# Substitutions in a nanobody against bacterial shikimate kinase

Target, bacterial shikimate kinase: MAKQNIILTGFMGTGKTTVGKLLAAHLGYDFVDTDHLIEVRSGQSIPEIFREKGEAAFREMEAALACELAEKKALVISTGGRMMLDPANAKALGRTGTVFCLMATPEEILERVSRDTHIRPLLEAPDPIERIVGLMRQREEGYGRFPRLMTSGKTPAQVMADLLRMLSSEKA

Starting nanobody, numbered sequentially along the chain: EVQLQASGGGLVQAGGSLRLSCAASRSISIDWAMGWYRQAPGKQRELVASIYGNGTTYYPDSVKGRFAISRDNAENTVYLQMNSLKPEDTAVYYCNTENEYYQHFWGQGTQVTVSS

Predicted starting complex, target first:
Amino acid sequence: MAKQNIILTGFMGTGKTTVGKLLAAHLGYDFVDTDHLIEVRSGQSIPEIFREKGEAAFREMEAALACELAEKKALVISTGGRMMLDPANAKALGRTGTVFCLMATPEEILERVSRDTHIRPLLEAPDPIERIVGLMRQREEGYGRFPRLMTSGKTPAQVMADLLRMLSSEKA
Amino acid sequence: EVQLQASGGGLVQAGGSLRLSCAASRSISIDWAMGWYRQAPGKQRELVASIYGNGTTYYPDSVKGRFAISRDNAENTVYLQMNSLKPEDTAVYYCNTENEYYQHFWGQGTQVTVSS
Repeated sequence: MAKQNIILTGFMGTGKTTVGKLLAAHLGYDFVDTDHLIEVRSGQSIPEIFREKGEAAFREMEAALACELAEKKALVISTGGRMMLDPANAKALGRTGTVFCLMATPEEILERVSRDTHIRPLLEAPDPIERIVGLMRQREEGYGRFPRLMTSGKTPAQVMADLLRMLSSEKA
Repeated sequence: EVQLQASGGGLVQAGGSLRLSCAASRSISIDWAMGWYRQAPGKQRELVASIYGNGTTYYPDSVKGRFAISRDNAENTVYLQMNSLKPEDTAVYYCNTENEYYQHFWGQGTQVTVSS
């Protein structure tokens, strides 16, 4: 019954992986990045999966991984940005894990994703800030289901400290 | 791979109206952005309208109040209603969708020509 996993969700570019690794090290937990694990297991990048197999195949991979990880303990899990917006995935992972949504400003998200060489060509369409803002607005209600933490203006260590305080508040 | 098929372009007199449509070959997630861009000869491609599955829209000032984007999620189709057309709206119009990894999928262009 006690939740022994921590789930970090939120947009790509909010620092989930960096903060998640620090948090796992601090707690003595193992760290899992679901997008990375899907890429390793499939032998394809996520953009390749979308182009070659389609969205439905990718969502099936996410759902299978949610069920698998929900049966484990002492994990910090960094999820893809939409993974926890699926009710079945949220139910599975939320049963054994505490969920937090990491947030950042649109400008900071753009800066961070622009440094990733796999993503830079994907951002060459015009008006990337407006596209990021639109996606944030689309997901505002879905992310509102989870405790949110703004990461802008904070170091990864400061974000981890905030998460630890929130974890203490979740334990009654 | 999702493929986008745009249609509805053509020649119209200034002040007239035109409706573009864009059908996707596969189901598009509700939270993928769908939108329209345009490119006039010798210019950079520019966003003219975007919409998400929850109905959130965006328009640049150059078309705001004249263009209206709408989306039929059940038919995987997005529409652009263009009213009060001006000669400067003359361009090739491209439909687009974008997933949560900022990966873009583009349709073929459709020519819109607005005569003075």

All structures and effects on binding described here were computed predictions, not measurements.

1. Following H104D in CDR3, predicted binding was essentially unaltered, and the starting design remained the reference. His104 had rested against target Ala125. Asp104 exchanged that contact for a salt bridge to target Arg131 and kept the backbone hydrogen bond to target Arg51. Gains and losses apparently balanced.

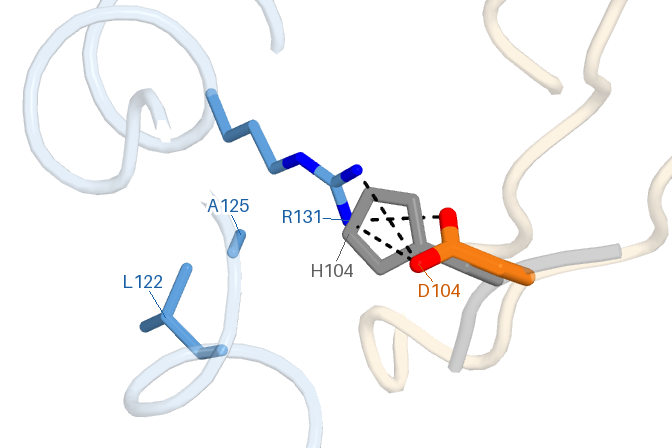
H104D, with the old side chain in gray, the new one in orange, and target Leu122, Ala125 and Arg131 in blue. Here and below, any dashes link polar atoms that lie close in one sampled model; a bond that most other predictions lack is treated as absent in the text.

2. Next, T56L in CDR2 was examined, and modelled binding was diminished by it. Leucine packed against target Arg137, which threonine had only grazed, but nearby binder Tyr52 and Asn54 lost hydrogen bonds to target Leu135 and Gln138. The larger side chain may have displaced the loop, and Thr56 stayed.

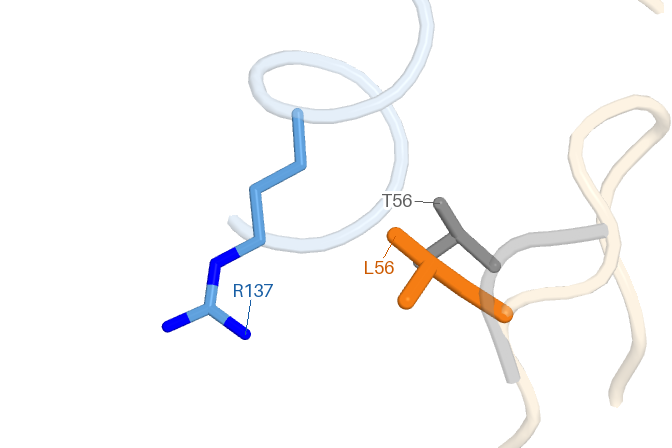
T56L beside target Arg137.

3. The CDR3 substitution Y102F was expected to make binding stronger, and this variant became the reference. The ring still lay against target Met12, Leu123 and Ile132, and now also reached Phe11. These neighbours are all nonpolar, so the pocket probably suited a ring with no hydroxyl to bury.

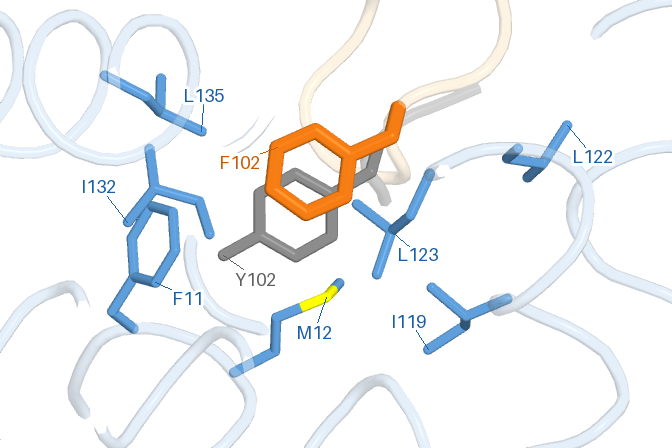
Y102F among target residues including Phe11, Met12, Leu123 and Ile132.

4. Once E98F was introduced into CDR3, the predicted interaction weakened. Glu98 had formed a salt bridge with target Arg131, whereas phenylalanine packed against that arginine and target Leu135. The added packing seemingly did not repay the loss of the ion pair and of hydrogen bonds from binder Tyr52 and Asn54. The reference was unchanged.

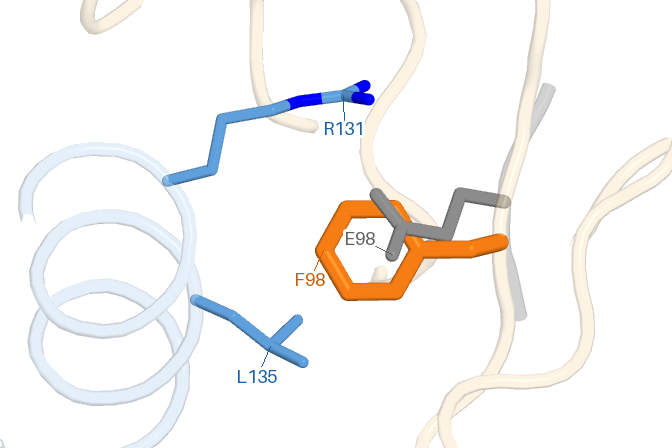
E98F with target Arg131 and Leu135.

5. Following S29Y in CDR1 with E100I and Y101N in CDR3, predicted binding was greatly reduced, and the variant was dropped. Ser29 had hydrogen-bonded to target Glu55 and Arg82, Glu100 had paired with target Arg59, and Tyr101 had occupied a largely hydrophobic pocket. The variant could not be placed reliably on the target, and no single substitution could be blamed.

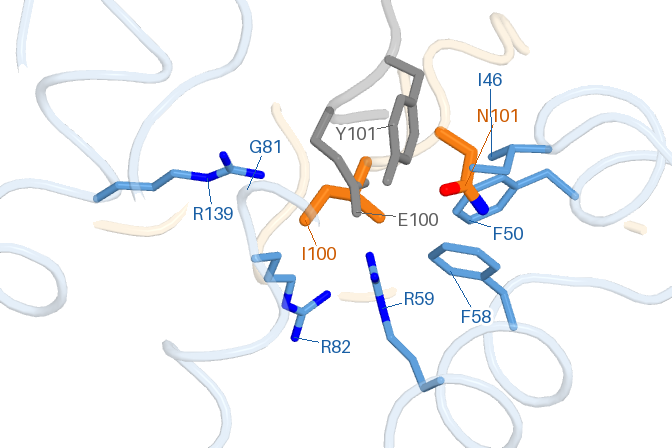
Y101N and E100I laid onto the earlier design's pose, near target Ile46, Phe50, Phe58, Arg59 and Arg82.

6. Y101A was then examined alone, and computed binding was sharply diminished, with no dependable binding geometry. Tyr101 had packed against target Met12, Ile46, Phe50 and Phe58 while hydrogen-bonding to Asp35. A methyl group can neither fill that space nor make that bond, which suggested that the tyrosine was an anchor. It was retained.

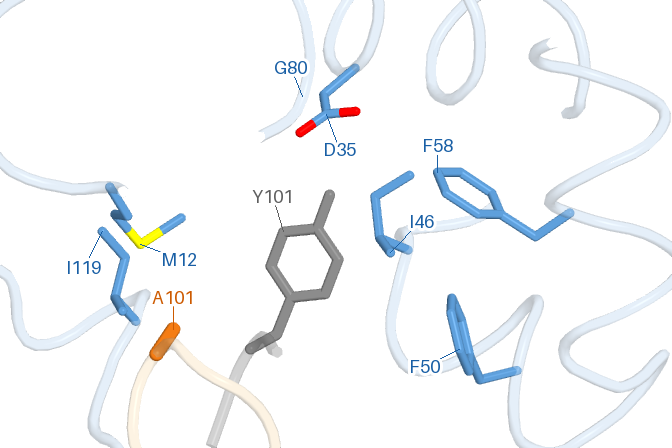
Y101A with target Met12, Asp35, Ile46, Phe50 and Phe58.

7. There was reason to expect that Y52V, N54S and Y101R together made binding weaker, so none was kept. Arg101 formed a salt bridge with target Asp35 but lacked the tyrosine's hydrophobic packing. In CDR2, Val52 lost contact with target Gly134 and Leu135, and Ser54 only brushed target Gln138. Any of these losses could have contributed.

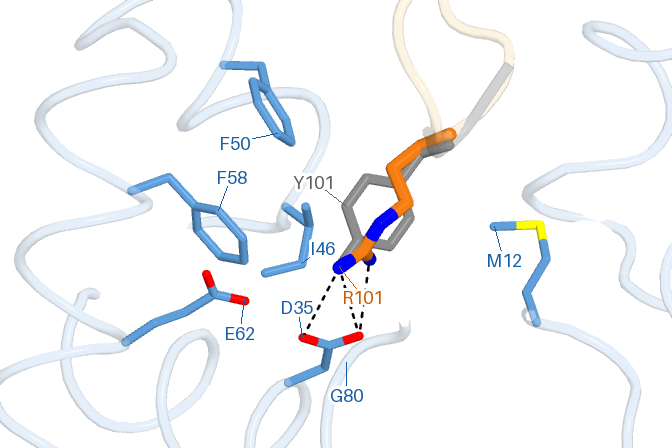
Y101R with target Asp35 and the surrounding Met12, Ile46, Phe50 and Phe58.

8. Once N99T was introduced into CDR3, the modelled interaction strengthened, giving a new reference. Asparagine had scarcely reached target Phe50, while threonine packed against it, plausibly helped by its methyl group. Elsewhere, binder Glu1 gained a main-chain hydrogen bond with target Arg51 and binder Ile30 met target Arg82, so some of the benefit may have been indirect.

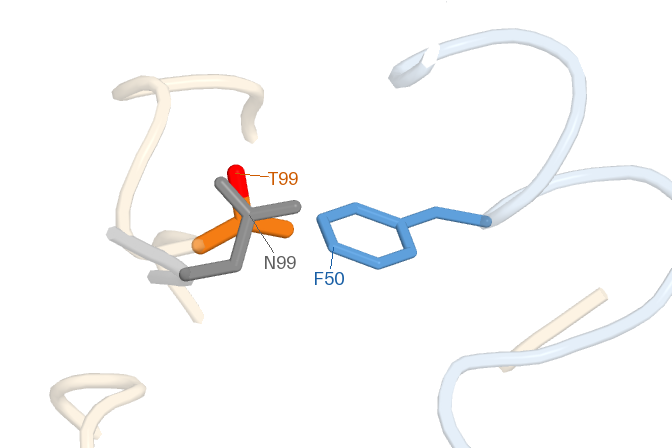
N99T beside target Phe50.

9. Following E98D, predicted binding was greatly reduced, and Glu98 stayed. The shorter aspartate still formed the salt bridge to target Arg131 and also packed against it. Binder Ile30 lost a backbone hydrogen bond to target Gln138, but the contacts did not explain so large a drop.

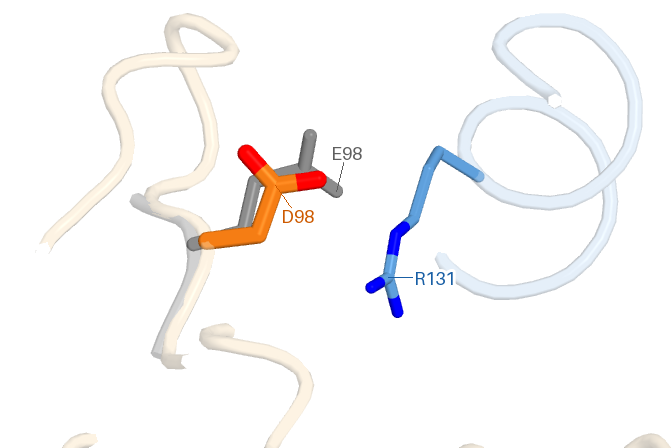
E98D beside target Arg131.

10. E98F was examined again, now alongside Thr99, and modelled binding was severely diminished. As before, the ring lay against target Arg131 and Leu135 at the expense of the salt bridge. Binder Tyr37 gained a hydrogen bond to that arginine, but binder Glu1, Ile30 and Asp31 lost packing contacts. The reference stood.

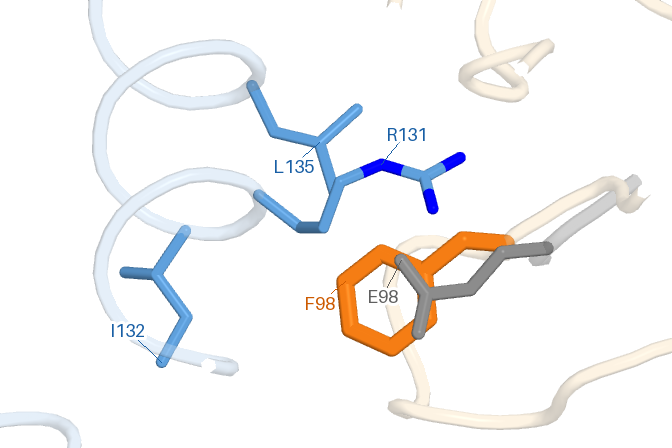
E98F with target Arg131, Ile132 and Leu135.

11. Y101G was expected to make binding far weaker and was not kept. Glycine left nothing to bond with target Asp35 or to fill the space between target Met12, Ile46 and Phe50, and it may also have loosened the loop. As with alanine, no reliable placement emerged.

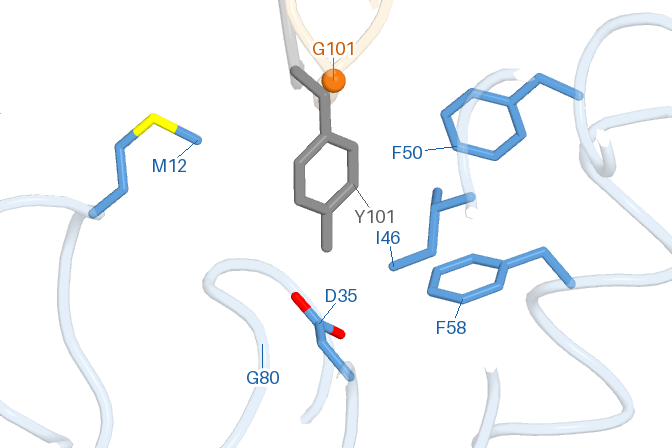
Y101G laid onto the earlier design's pose, with target Met12, Asp35, Ile46 and Phe50.

12. Once E98F, T99N and Q103L were introduced together, the predicted interaction weakened, leaving the reference in place. Leu103 packed against target Pro47 and Phe50 but gave up glutamine's hydrogen bond to the Pro47 backbone. Asn99 made only glancing contacts, and Phe98 again removed the salt bridge to target Arg131. Lost polar contacts may have outweighed the new packing, although the individual effects were unclear.

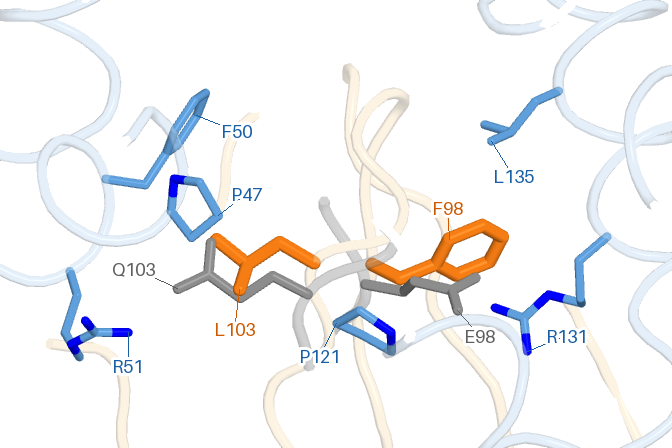
Q103L and E98F with target Pro47, Phe50, Arg131 and Leu135.

13. Following E98F, T99N and H104D, predicted binding was enhanced, and all three were carried into the reference. Phe98 packed against target Arg131 and Leu135, while Asp104 took over the salt bridge to Arg131 and made a backbone hydrogen bond to target Arg51. The restored Asn99 maintained contact with target Phe50, and binder Trp32 and Tyr37 gained hydrogen bonds to target Glu55 and Asp127. This sequence differed from the weaker variant 4 only by H104D, so a substitution that had been neutral in the starting design helped here. The likely explanation was that Asp104 satisfied the arginine's charge, freeing position 98 for hydrophobic packing.

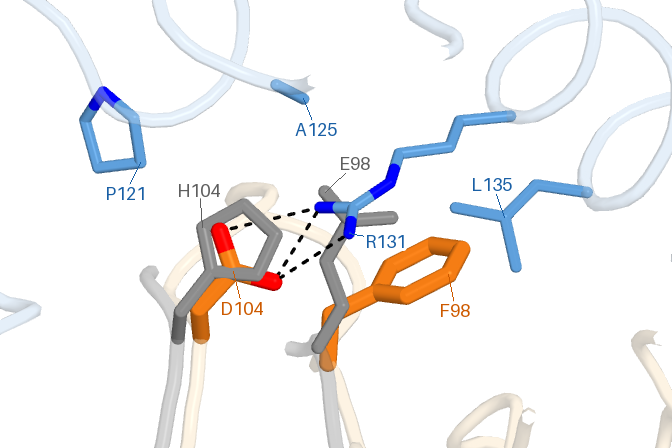
H104D and E98F with target Pro121, Ala125, Arg131 and Leu135.

14. Next, F105Y in CDR3 was examined, and computed binding was largely unaffected. Phe105 had leaned on target Arg51, whereas tyrosine found no consistent partner. Binder Asp104 also lost its backbone bond to that arginine, perhaps offset by a new salt bridge from binder Glu100 to target Arg139. Phe105 was retained.

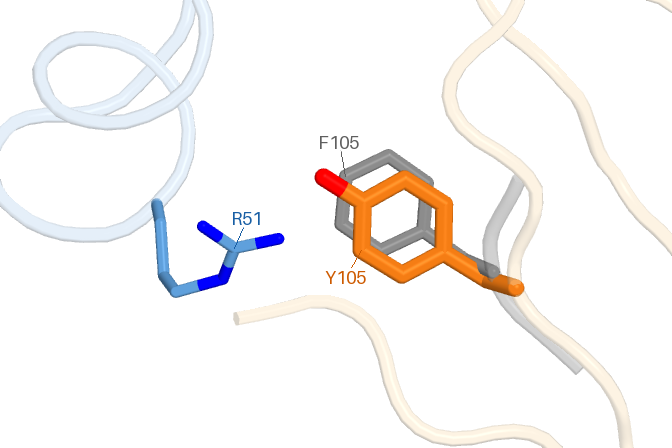
F105Y beside target Arg51.

15. There was reason to expect that Y58R in CDR2 made binding weaker, and it was set aside. Tyr58 had only skimmed target Glu130, but arginine brought a positive charge close to target Arg137. Repulsion was a plausible cause, together with the packing that binder Phe102 lost against target Leu122, Arg131 and Leu135.

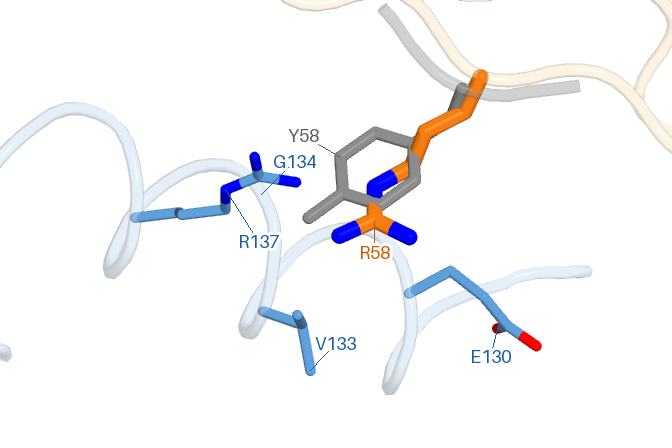
Y58R with target Glu130, Val133, Gly134 and Arg137.

16. Once T56N was introduced, the modelled interaction persisted about as before, and the reference was kept. Both small polar side chains lay at the edge of the interface, hardly reaching target Arg137. Contacts from binder Glu1, Asp104 and Phe105 to target Arg51 were lost at little apparent cost.

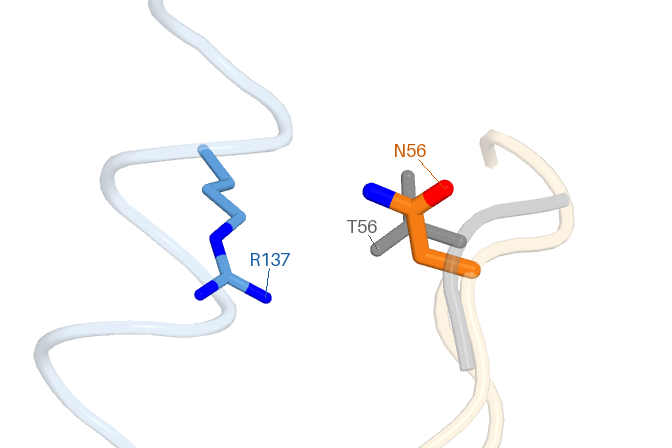
T56N beside target Arg137.

17. Following D104E, predicted binding was essentially unaltered, so Asp104 stayed. Glutamate preserved the salt bridge to target Arg131 and touched target Pro121, while losing the backbone bond to target Arg51. At this position, charge appeared to matter more than side-chain length.

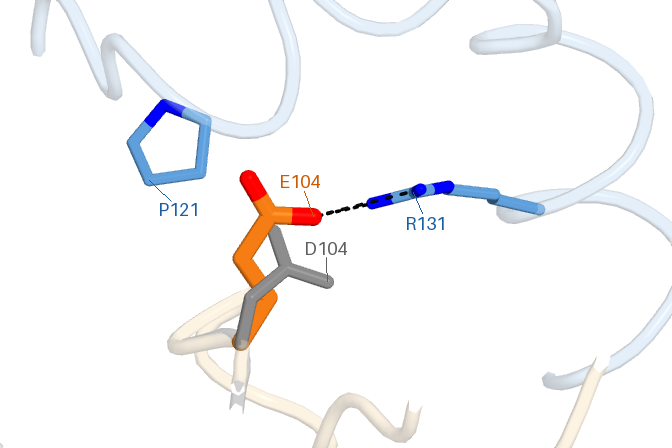
D104E with target Pro121 and Arg131.

The best design overall was variant 13, which differed from the start by E98F, Y102F and H104D. It was predicted to bind far better than the starting nanobody, through a confidently modelled interface.

Final nanobody: EVQLQASGGGLVQAGGSLRLSCAASRSISIDWAMGWYRQAPGKQRELVASIYGNGTTYYPDSVKGRFAISRDNAENTVYLQMNSLKPEDTAVYYCNTFNEYFQDFWGQGTQVTVSS

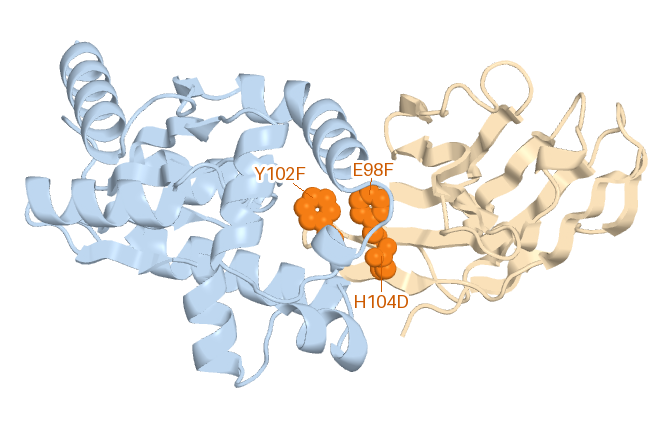
The final complex, with the target in pale blue, the binder in pale orange and the side chains that differ from the start as orange spheres.

Against this target, the predictions favored an interface carried by CDR3. Binder position 101 was best served by tyrosine, which combined packing against target Ile46, Phe50 and Phe58 with a hydrogen bond to Asp35. Position 102 preferred phenylalanine in the nonpolar pocket around target Phe11, Met12 and Ile132. Phenylalanine at 98 was favored only when an acid at 104, either aspartate or glutamate, paired with target Arg131. Around this core, the best design kept binder Glu100 against target Arg59, binder Gln103 against target Pro47 and binder Tyr52 against target Leu135, although none was tested alone.

The predictions tolerated asparagine at binder position 56 and tyrosine at 105. They argued against replacing binder Tyr101, shortening Glu98 to aspartate, leaving target Arg131 without an acidic partner, or placing leucine at 56 or arginine at 58 beside target Arg137.